# Tuning a nanobody against a PEP-CTERM sorting domain-containing protein

The surface this nanobody covers is a set of beta strands edged by loops, where aromatic and aliphatic side chains lie among polar groups and exposed backbone. It belongs to a PEP-CTERM sorting domain-containing protein from Gammaproteobacteria.

Target sequence: MKHFTYALALAGLLGLNAGAQAAIVSVDVDRFEEGFQNIQDTTLDSAPVTDTVSLTPANGVATSRTVAINVLSYSAGATNQLTVTADPTVSLLDVINEVGEDSEVRVSWVIPASLIPNDAFNTFFRIAVLQSDGNDLSVEFLLNGTALGNFAVPGNTFNQDLLFTASAAQINAGGTLEMIINGQAGWDADFDDIGFAYETPTAAPEPVSLALFGAGLIGMRRLRRRAIPA

Starting nanobody: EVQLVESGGGVVQPGGSLRLSCAASGFTFSDYIMAWYRQAAGIERELIASIIQNGNINYVDSVKGRFTISRDNSENTMYLQMNSLRAEDTGLYYCARFDVGDDILMYWGQGTLVTVSS

Predicted complex (target, then binder):
Amino acid sequence: MKHFTYALALAGLLGLNAGAQAAIVSVDVDRFEEGFQNIQDTTLDSAPVTDTVSLTPANGVATSRTVAINVLSYSAGATNQLTVTADPTVSLLDVINEVGEDSEVRVSWVIPASLIPNDAFNTFFRIAVLQSDGNDLSVEFLLNGTALGNFAVPGNTFNQDLLFTASAAQINAGGTLEMIINGQAGWDADFDDIGFAYETPTAAPEPVSLALFGAGLIGMRRLRRRAIPA
Amino acid sequence: EVQLVESGGGVVQPGGSLRLSCAASGFTFSDYIMAWYRQAAGIERELIASIIQNGNINYVDSVKGRFTISRDNSENTMYLQMNSLRAEDTGLYYCARFDVGDDILMYWGQGTLVTVSS
């Protein structure tokens, strides 16, 4: 099920009557409401542990999610266990490294082509870091192998959205979106939904009947997610 | 009341530099993602750079390597350092605050004009 929201902001503190602000449309890629996964890696080897699940449109536009995990190192005497859980009952991705353990987590999604209008602009992907422990981590996004960005997330981060710019053409190509997460030994983190947003050009004012017809027929559903900083 | 006031625009020759500032008030600045947009005549405002609460940054390709966004949470101010300016950088530059929740909403400043001409 596709949810999108139109935001209308009043234009023109300049007094030049610049028109209505462009509507921002949010599209879910993965809400983490489907596809339970719970995988563990307890060995130092070059072979990642992987798991793939199919996803339906009710969960976002991704048709599958693959989690690939690999323990990279651990301190002598530590219990080494990386656990990654995609848990629909709480709608999040949870990563737990044991104390002293460093790891790499890769999450990839297959997304369809042609998801947004060709004239879309101001396009970006978004992911929420709900929380991280006292260890620093980094998050990198790639779309079809092309890096979109790499962000440092300091330890003790809460409710932080990360934005990764991509063009409308890149999003409309579809393919494989990949998130790569790594951090200081012992890093833990929870991630919320992943999506993207775009704007469309402001149209000339429509006759009132066409505007009412459009709004009534498509029955736009407002789906609000409020990220309120502490 | 949320207020965003841009400054630092002006006239500069191609290859020159400018530094824009956005003074924020009426909200807890450190809690929000901030961004710069620009609007050239006859086109829609473009997102050019964003900076999250902890200082991590995202740029569009057309400004990467030339522009640097930064924020000073203690001064409630965001900056845009613009180097190697080109004629196509001419436009009105807006500061924006992202309000991320169920909807994505933005609050805008009035803009500051940058003109790149020989």

All structures and binding outcomes here are computational estimates, and none has been measured. Residues are numbered sequentially along each chain, without an antibody numbering scheme. Each mutant is compared with the parent sequence, meaning the best design up to that point.

## Glycine 101 to tyrosine, isoleucine 104 to lysine

Problem: In the binder's CDR3 loop, Gly101 has no steady partner, while Ile104 rests against target Ile24 and Phe124. Where does this mutant land relative to the parent sequence?

Solution: Far below it in predicted binding. No reliable pose emerges. A charge probably suits that hydrophobic patch poorly, though the tyrosine may contribute.

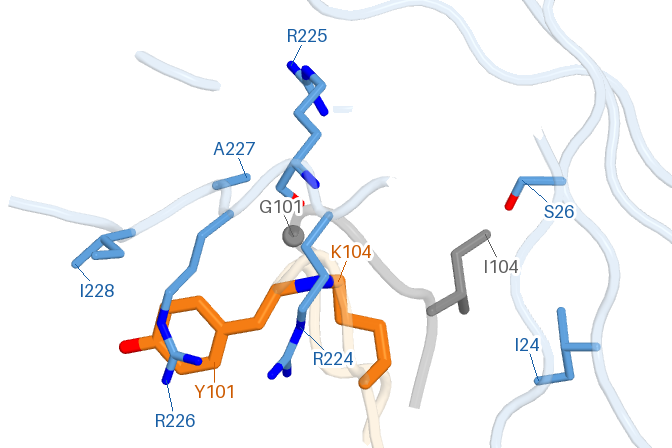
Isoleucine 104 to lysine and glycine 101 to tyrosine are overlaid on the earlier pose, with old side chains gray, new ones orange, and target residues, including Ile24, Ser26 and Arg224, blue. The close-ups each come from a single predicted structure, whose polar contacts are dashed; the description keeps to bonds found in a majority of the models.

## Valine 100 to tyrosine

Problem: Val100 in CDR3 touches target Arg126 and Asp161. Is binding increased, decreased or unchanged by tyrosine?

Solution: Decreased, according to the prediction. The mutant cannot be placed with confidence, so poor accommodation of the hydroxyl is only a guess.

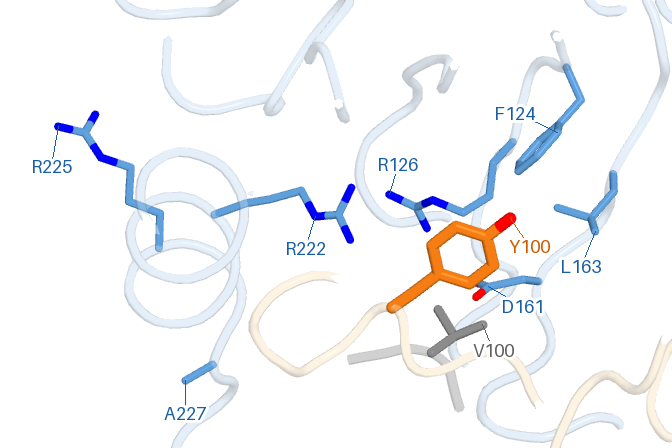
Valine 100 to tyrosine is shown with target Phe124, Arg126, Asp161 and Leu163.

## Glutamine 53 to asparagine, isoleucine 104 to arginine

Problem: Gln53 in CDR2 hydrogen-bonds to target Gln160, and binder Ile104 meets target Ile24 and Phe124. Would you judge this mutant a better or a worse binder?

Solution: A much worse binder is predicted, with no dependable pose. The shorter amide may miss its partner, or arginine may spoil the hydrophobic contact.

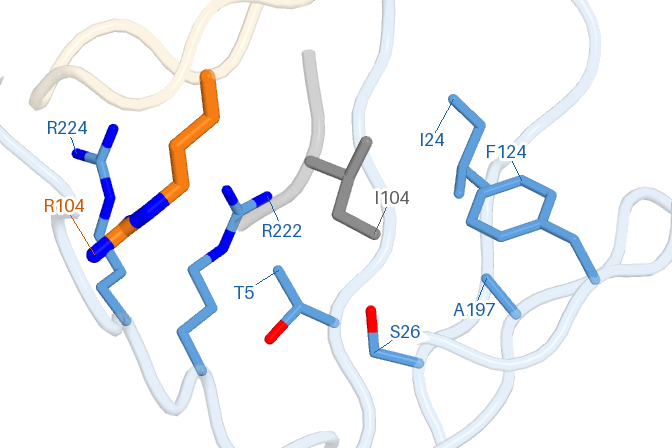
Isoleucine 104 to arginine is overlaid on the earlier pose near target Ile24, Ser26 and Phe124.

## Tyrosine 59 to phenylalanine, leucine 105 to methionine

Problem: Tyr59 in CDR2 grazes target Thr165, and Leu105 in CDR3 makes no lasting contact. Do these replacements leave binding intact?

Solution: Yes, and they improve predicted binding, so both are kept. The pose shifts, with binder Met105 against target Gln21, Ala22 and Ala23, and binder Phe59 lacking a steady partner. The added packing may help, but neither replacement is tested alone.

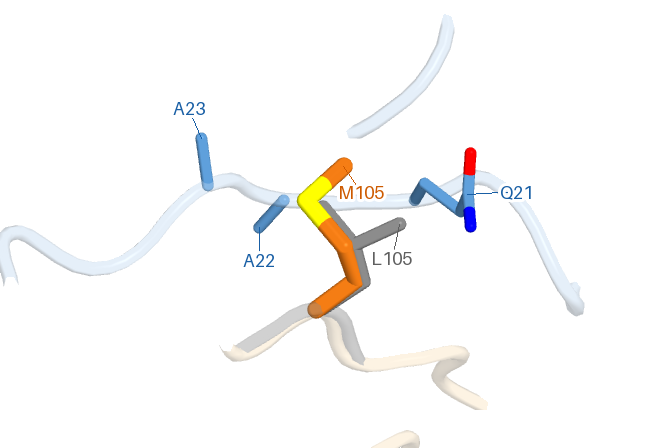
Leucine 105 to methionine appears beside target Gln21, Ala22 and Ala23, with the old binder overlaid on the new pose.

## Asparagine 56 to tryptophan, phenylalanine 98 to leucine

Problem: Asn56 in CDR2 touches target Phe151 and hydrogen-bonds to the Ala152 backbone. Phe98 in CDR3 lies against target Phe124 and Leu163. Where does this mutant rank against the parent sequence?

Solution: Below it in computed binding. The pose is uncertain, but tryptophan may crowd its site, or leucine may cover less hydrophobic surface.

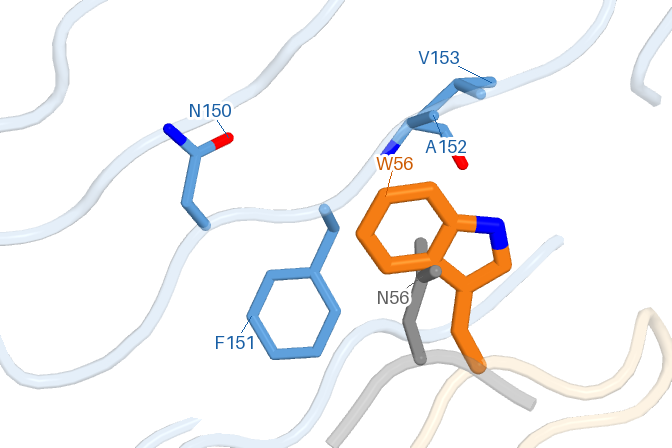
Asparagine 56 to tryptophan is shown along target Asn150 to Val153.

## Asparagine 58 to leucine

Problem: Asn58 in CDR2 hydrogen-bonds to target Thr165 and the Leu163 backbone. Does leucine increase binding, decrease it or leave it unchanged?

Solution: Predicted binding decreases. No trustworthy pose results, but leucine is similar in size and its side chain cannot hydrogen-bond, which suggests that the amide matters.

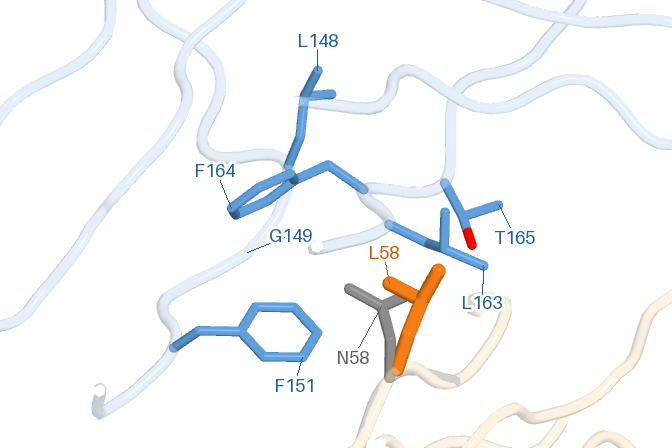
Asparagine 58 to leucine is overlaid on the earlier pose near target Phe151, Leu163 and Thr165.

## Valine 100 to phenylalanine

Problem: Binder Val100 now touches only target Asp161. Does phenylalanine make a better or a worse binder?

Solution: A better one in the model, and the replacement stays. The ring reaches target Arg126, Asp161 and Leu163. This broader packing apparently outweighs a shift that parts binder Ile104 from target Phe124 and binder Trp108 from target Ala22. The contrast with tyrosine points to the hydroxyl, although the parent sequences differ.

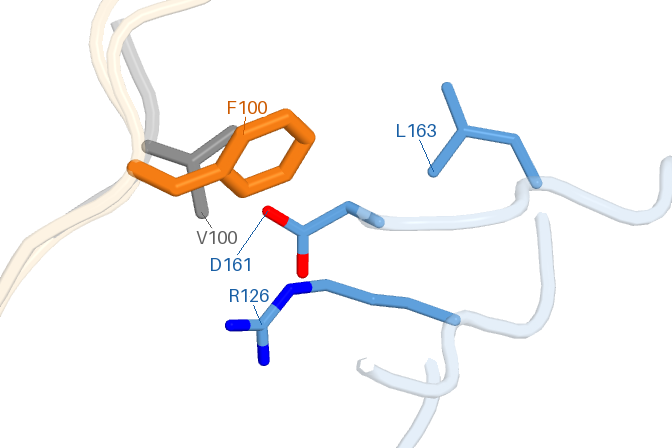
Valine 100 to phenylalanine is shown with target Arg126, Asp161 and Leu163.

## Asparagine 56 to glycine, methionine 105 to threonine

Problem: Binder Asn56 engages target Phe151 and the Ala152 backbone, while binder Met105 lies along target Ala20 to Ala22. Does binding survive both replacements?

Solution: Yes, and it is predicted to improve greatly, so both carry forward. Binder Gly56 only brushes target Phe151, and binder Thr105 has no steady contact. As the pose shifts, binder Ile104 regains target Phe124 and binder Asn54 leaves target Pro154. These contacts do not readily explain the gain, though glycine may let CDR2 settle more comfortably.

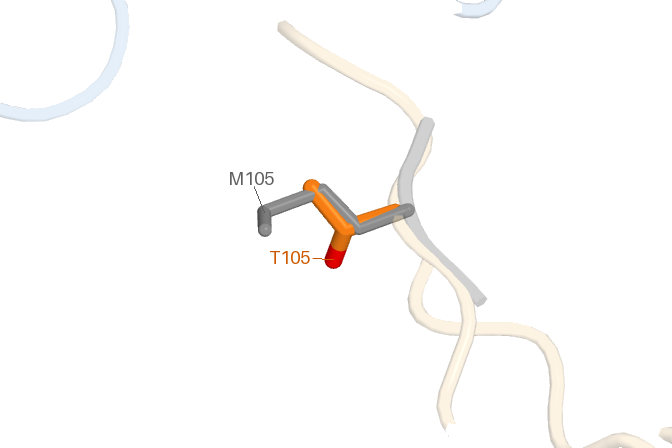
Methionine 105 to threonine is shown with the old binder overlaid on the new pose and no target residue near enough to draw.

## Glycine 56 to leucine, asparagine 58 to isoleucine

Problem: Binder Gly56 skims target Phe151. Binder Asn58 now hydrogen-bonds to the target's Thr165 side chain and its Leu148 and Thr165 backbones. Where does this mutant land?

Solution: Far below the parent sequence in predicted binding. Both new side chains merely graze target Phe151. In the shifted pose, binder Ile52 leaves that ring and binder Asn54 loses its bond to target Ala152. Hydrogen bonds seem to be surrendered for very little packing.

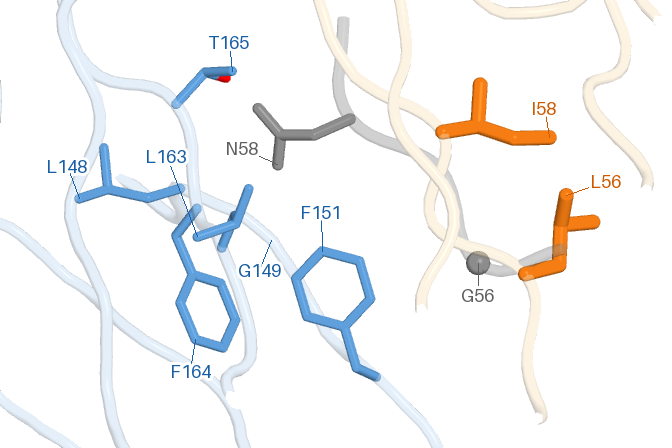
Asparagine 58 to isoleucine and glycine 56 to leucine appear with target Leu148, Phe151 and Thr165.

## Serine 50 to arginine, isoleucine 104 to glutamate

Problem: Ser50 in CDR2 lightly touches target Leu163, and binder Ile104 sits against target Ile24 and Phe124. Is binding increased, decreased or unchanged?

Solution: Sharply decreased in the prediction. The nanobody adopts a different pose, where its Arg50 meets target Phe124 and the Asn122 backbone, and its Glu104 forms a salt bridge with target Arg224. These pairings probably cannot repay the disrupted hydrophobic fit.

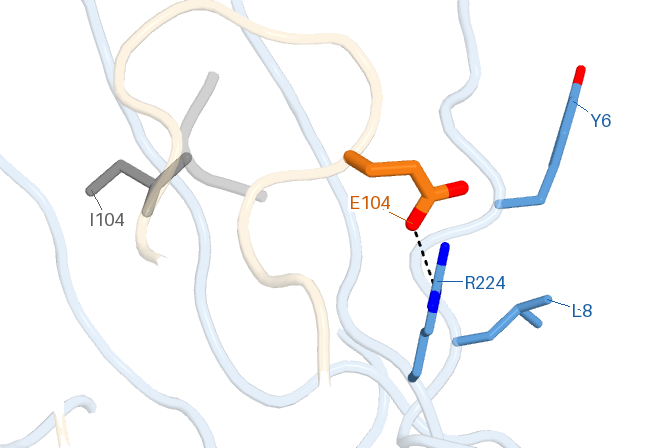
Isoleucine 104 to glutamate appears near target Tyr6, Leu8 and Arg224, with the old binder overlaid on the new pose.

## Phenylalanine 59 to tyrosine, isoleucine 104 to leucine

Problem: Binder Phe59 just reaches target Thr165, while binder Ile104 spans target Ile24 and Phe124. Do these replacements leave binding intact?

Solution: No, they severely impair predicted binding. Binder Leu104 keeps target Ile24 and adds a backbone hydrogen bond to it, but misses target Phe124. Framework contacts around target Asn122 also rearrange. Side-chain branching may matter, although the restored hydroxyl could share responsibility.

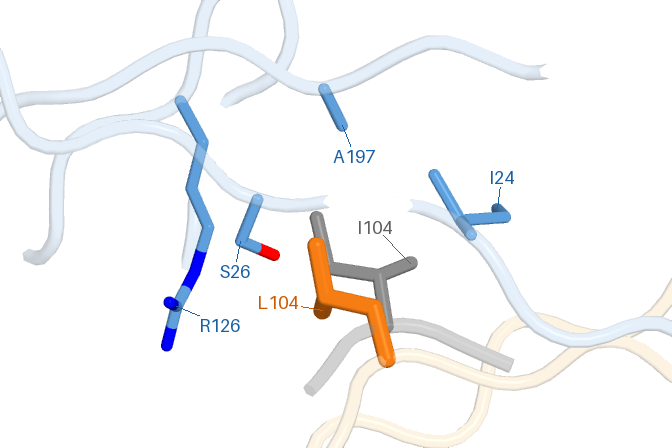
Isoleucine 104 to leucine appears near target Ile24, Ser26 and Arg126, with the old binder overlaid on the new pose.

## Isoleucine 52 to leucine, glycine 56 to serine

Problem: In CDR2, Ile52 contacts target Phe151 and Gln160, and binder Gly56 grazes the same ring. Where does this mutant stand against the parent sequence?

Solution: Below it in modelled binding. Both new residues touch target Phe151, and the leucine also reaches target Leu162. However, binder Asn58 trades its bonds to target Thr165 for other contacts, and binder Phe100 loses target Leu163. The cost may lie in this wider shift.

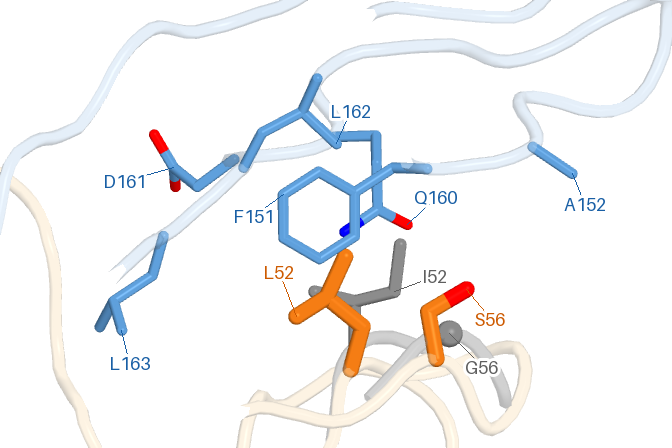
Isoleucine 52 to leucine and glycine 56 to serine are shown with target Phe151, Gln160 and Leu162.

## Asparagine 58 to tryptophan, phenylalanine 100 to tryptophan

Problem: Binder Asn58 bonds to target Leu148 and Thr165, while binder Phe100 covers target Arg126, Asp161 and Leu163. Does binding rise, fall or hold steady?

Solution: It is predicted to fall steeply. Binder Trp58 lies against target Phe151 and Leu163 to Thr165, and binder Trp100 adds target Phe124. Yet the amide's bonds vanish, and binder Ile33 slips off target Leu163. The larger rings plausibly displace the nanobody from a better fit.

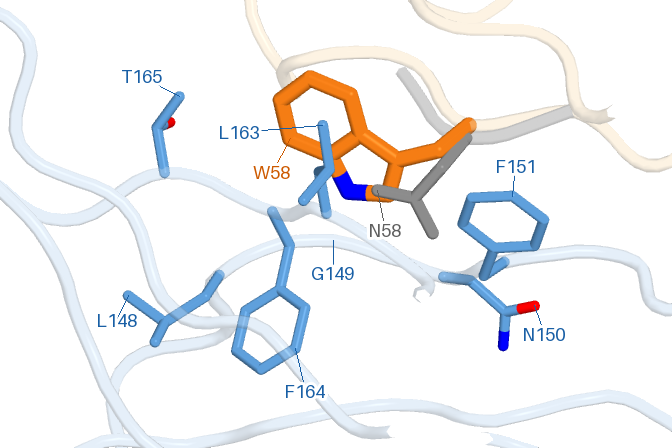
Asparagine 58 to tryptophan appears near target Phe151, Leu163 and Thr165, with the old binder overlaid on the new pose.

## Serine 50 to leucine, asparagine 58 to tyrosine

Problem: Binder Ser50 brushes target Leu163, and binder Asn58 links target Leu148 and Thr165. Would you expect a better or a worse binder?

Solution: A far worse one, as computed. Binder Leu50 settles against target Leu163, but binder Tyr58 scarcely reaches target Thr165. The missing hydrogen bonds are a likely cause.

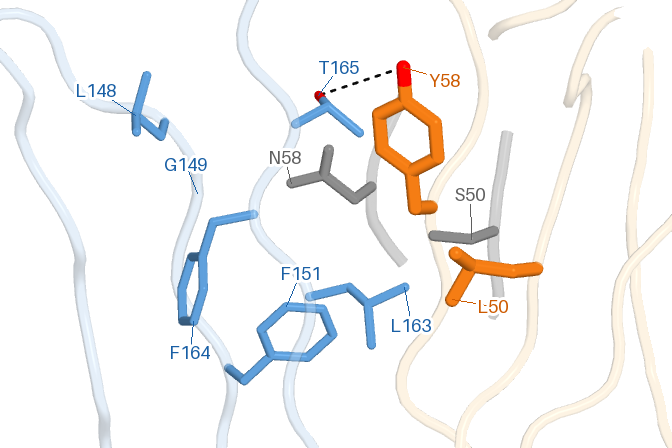
Asparagine 58 to tyrosine and serine 50 to leucine are shown with target Leu148, Leu163 and Thr165.

## Asparagine 58 to tyrosine, glycine 101 to tryptophan

Problem: Binder Asn58 holds target Leu148 and Thr165, while binder Gly101 skims target Arg222. Is binding preserved?

Solution: No, predicted binding suffers badly. Binder Tyr58 touches target Thr165 without hydrogen-bonding, and binder Trp101 grazes target Leu223 and Arg225. Binder Ile104 shifts from target Phe124 to Ser26, so both polar and hydrophobic losses may contribute.

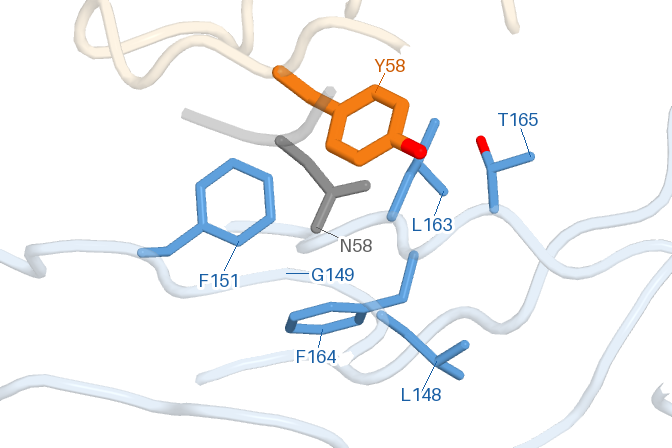
Asparagine 58 to tyrosine is shown with target Leu148, Phe151 and Thr165.

## Isoleucine 33 to threonine, methionine 106 to alanine

Problem: Ile33 in CDR1 rests on target Asp161 and Leu163, and Met106 in CDR3 on target Ile24. Where does this mutant land relative to the parent sequence?

Solution: Above it in predicted binding, and both replacements are kept. Binder Thr33 hydrogen-bonds to the target's Asp161 backbone, while binder Ala106 hardly touches target Ile24. The pose shifts, so target Asn122 bonds to binder Tyr37 instead of Arg45 and Leu47, and binder Asp31 bonds through its backbone to target Gln160. Smaller side chains may permit this polar network, though their separate effects are unknown.

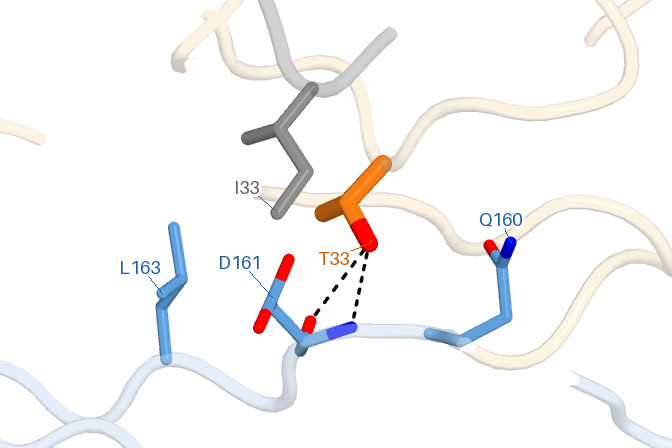
Isoleucine 33 to threonine is shown with target Gln160, Asp161 and Leu163.

## What this target wants from a binder

The best design carries the new residues Thr33, Gly56, Phe59, Phe100, Thr105 and Ala106. Its interface is confidently modelled, and it is predicted to bind far better than the start.

Final nanobody: EVQLVESGGGVVQPGGSLRLSCAASGFTFSDYTMAWYRQAAGIERELIASIIQNGGINFVDSVKGRFTISRDNSENTMYLQMNSLRAEDTGLYYCARFDFGDDITAYWGQGTLVTVSS

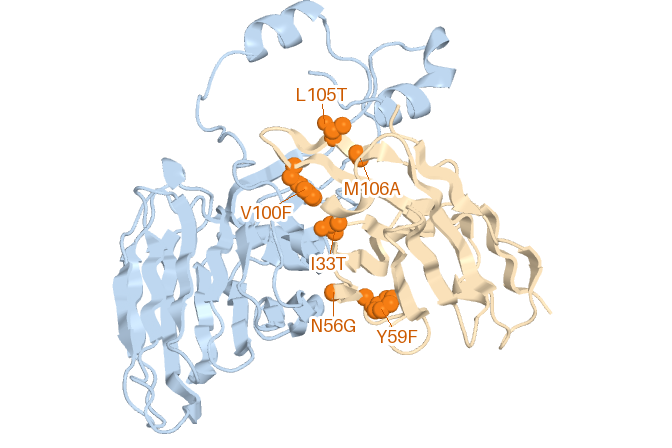
The whole final complex shows the target in pale blue and the binder in pale orange, with side chains that differ from the start as orange spheres.

The predictions favor hydrophobic CDR3 side chains over target Ile24, Phe124 and Leu163, supplied by binder Phe98, Phe100 and Ile104. Binder Ile52 extends this packing to target Phe151, Val153 and Leu162.

They also favor compact polar groups that reach the target's backbone. In the final model, binder Thr33 bonds to target Asp161, binder Asn54 to target Gly155, and binder Asn58 to target Asn150 and Leu163. The framework helps too, with its Tyr37 bonding to target Asn122 and its Arg45 pairing with target Glu199.

The predictions argue against tyrosine at binder position 100 and against hydrophobic or aromatic substitutes for Asn58. Mutants that enlarge Gly56 or give position 104 a charge, or even leucine, also rank lower, though each carries a second replacement. On this surface, modelled binding appears to depend more on shape and well-placed hydrogen bonds than on added bulk.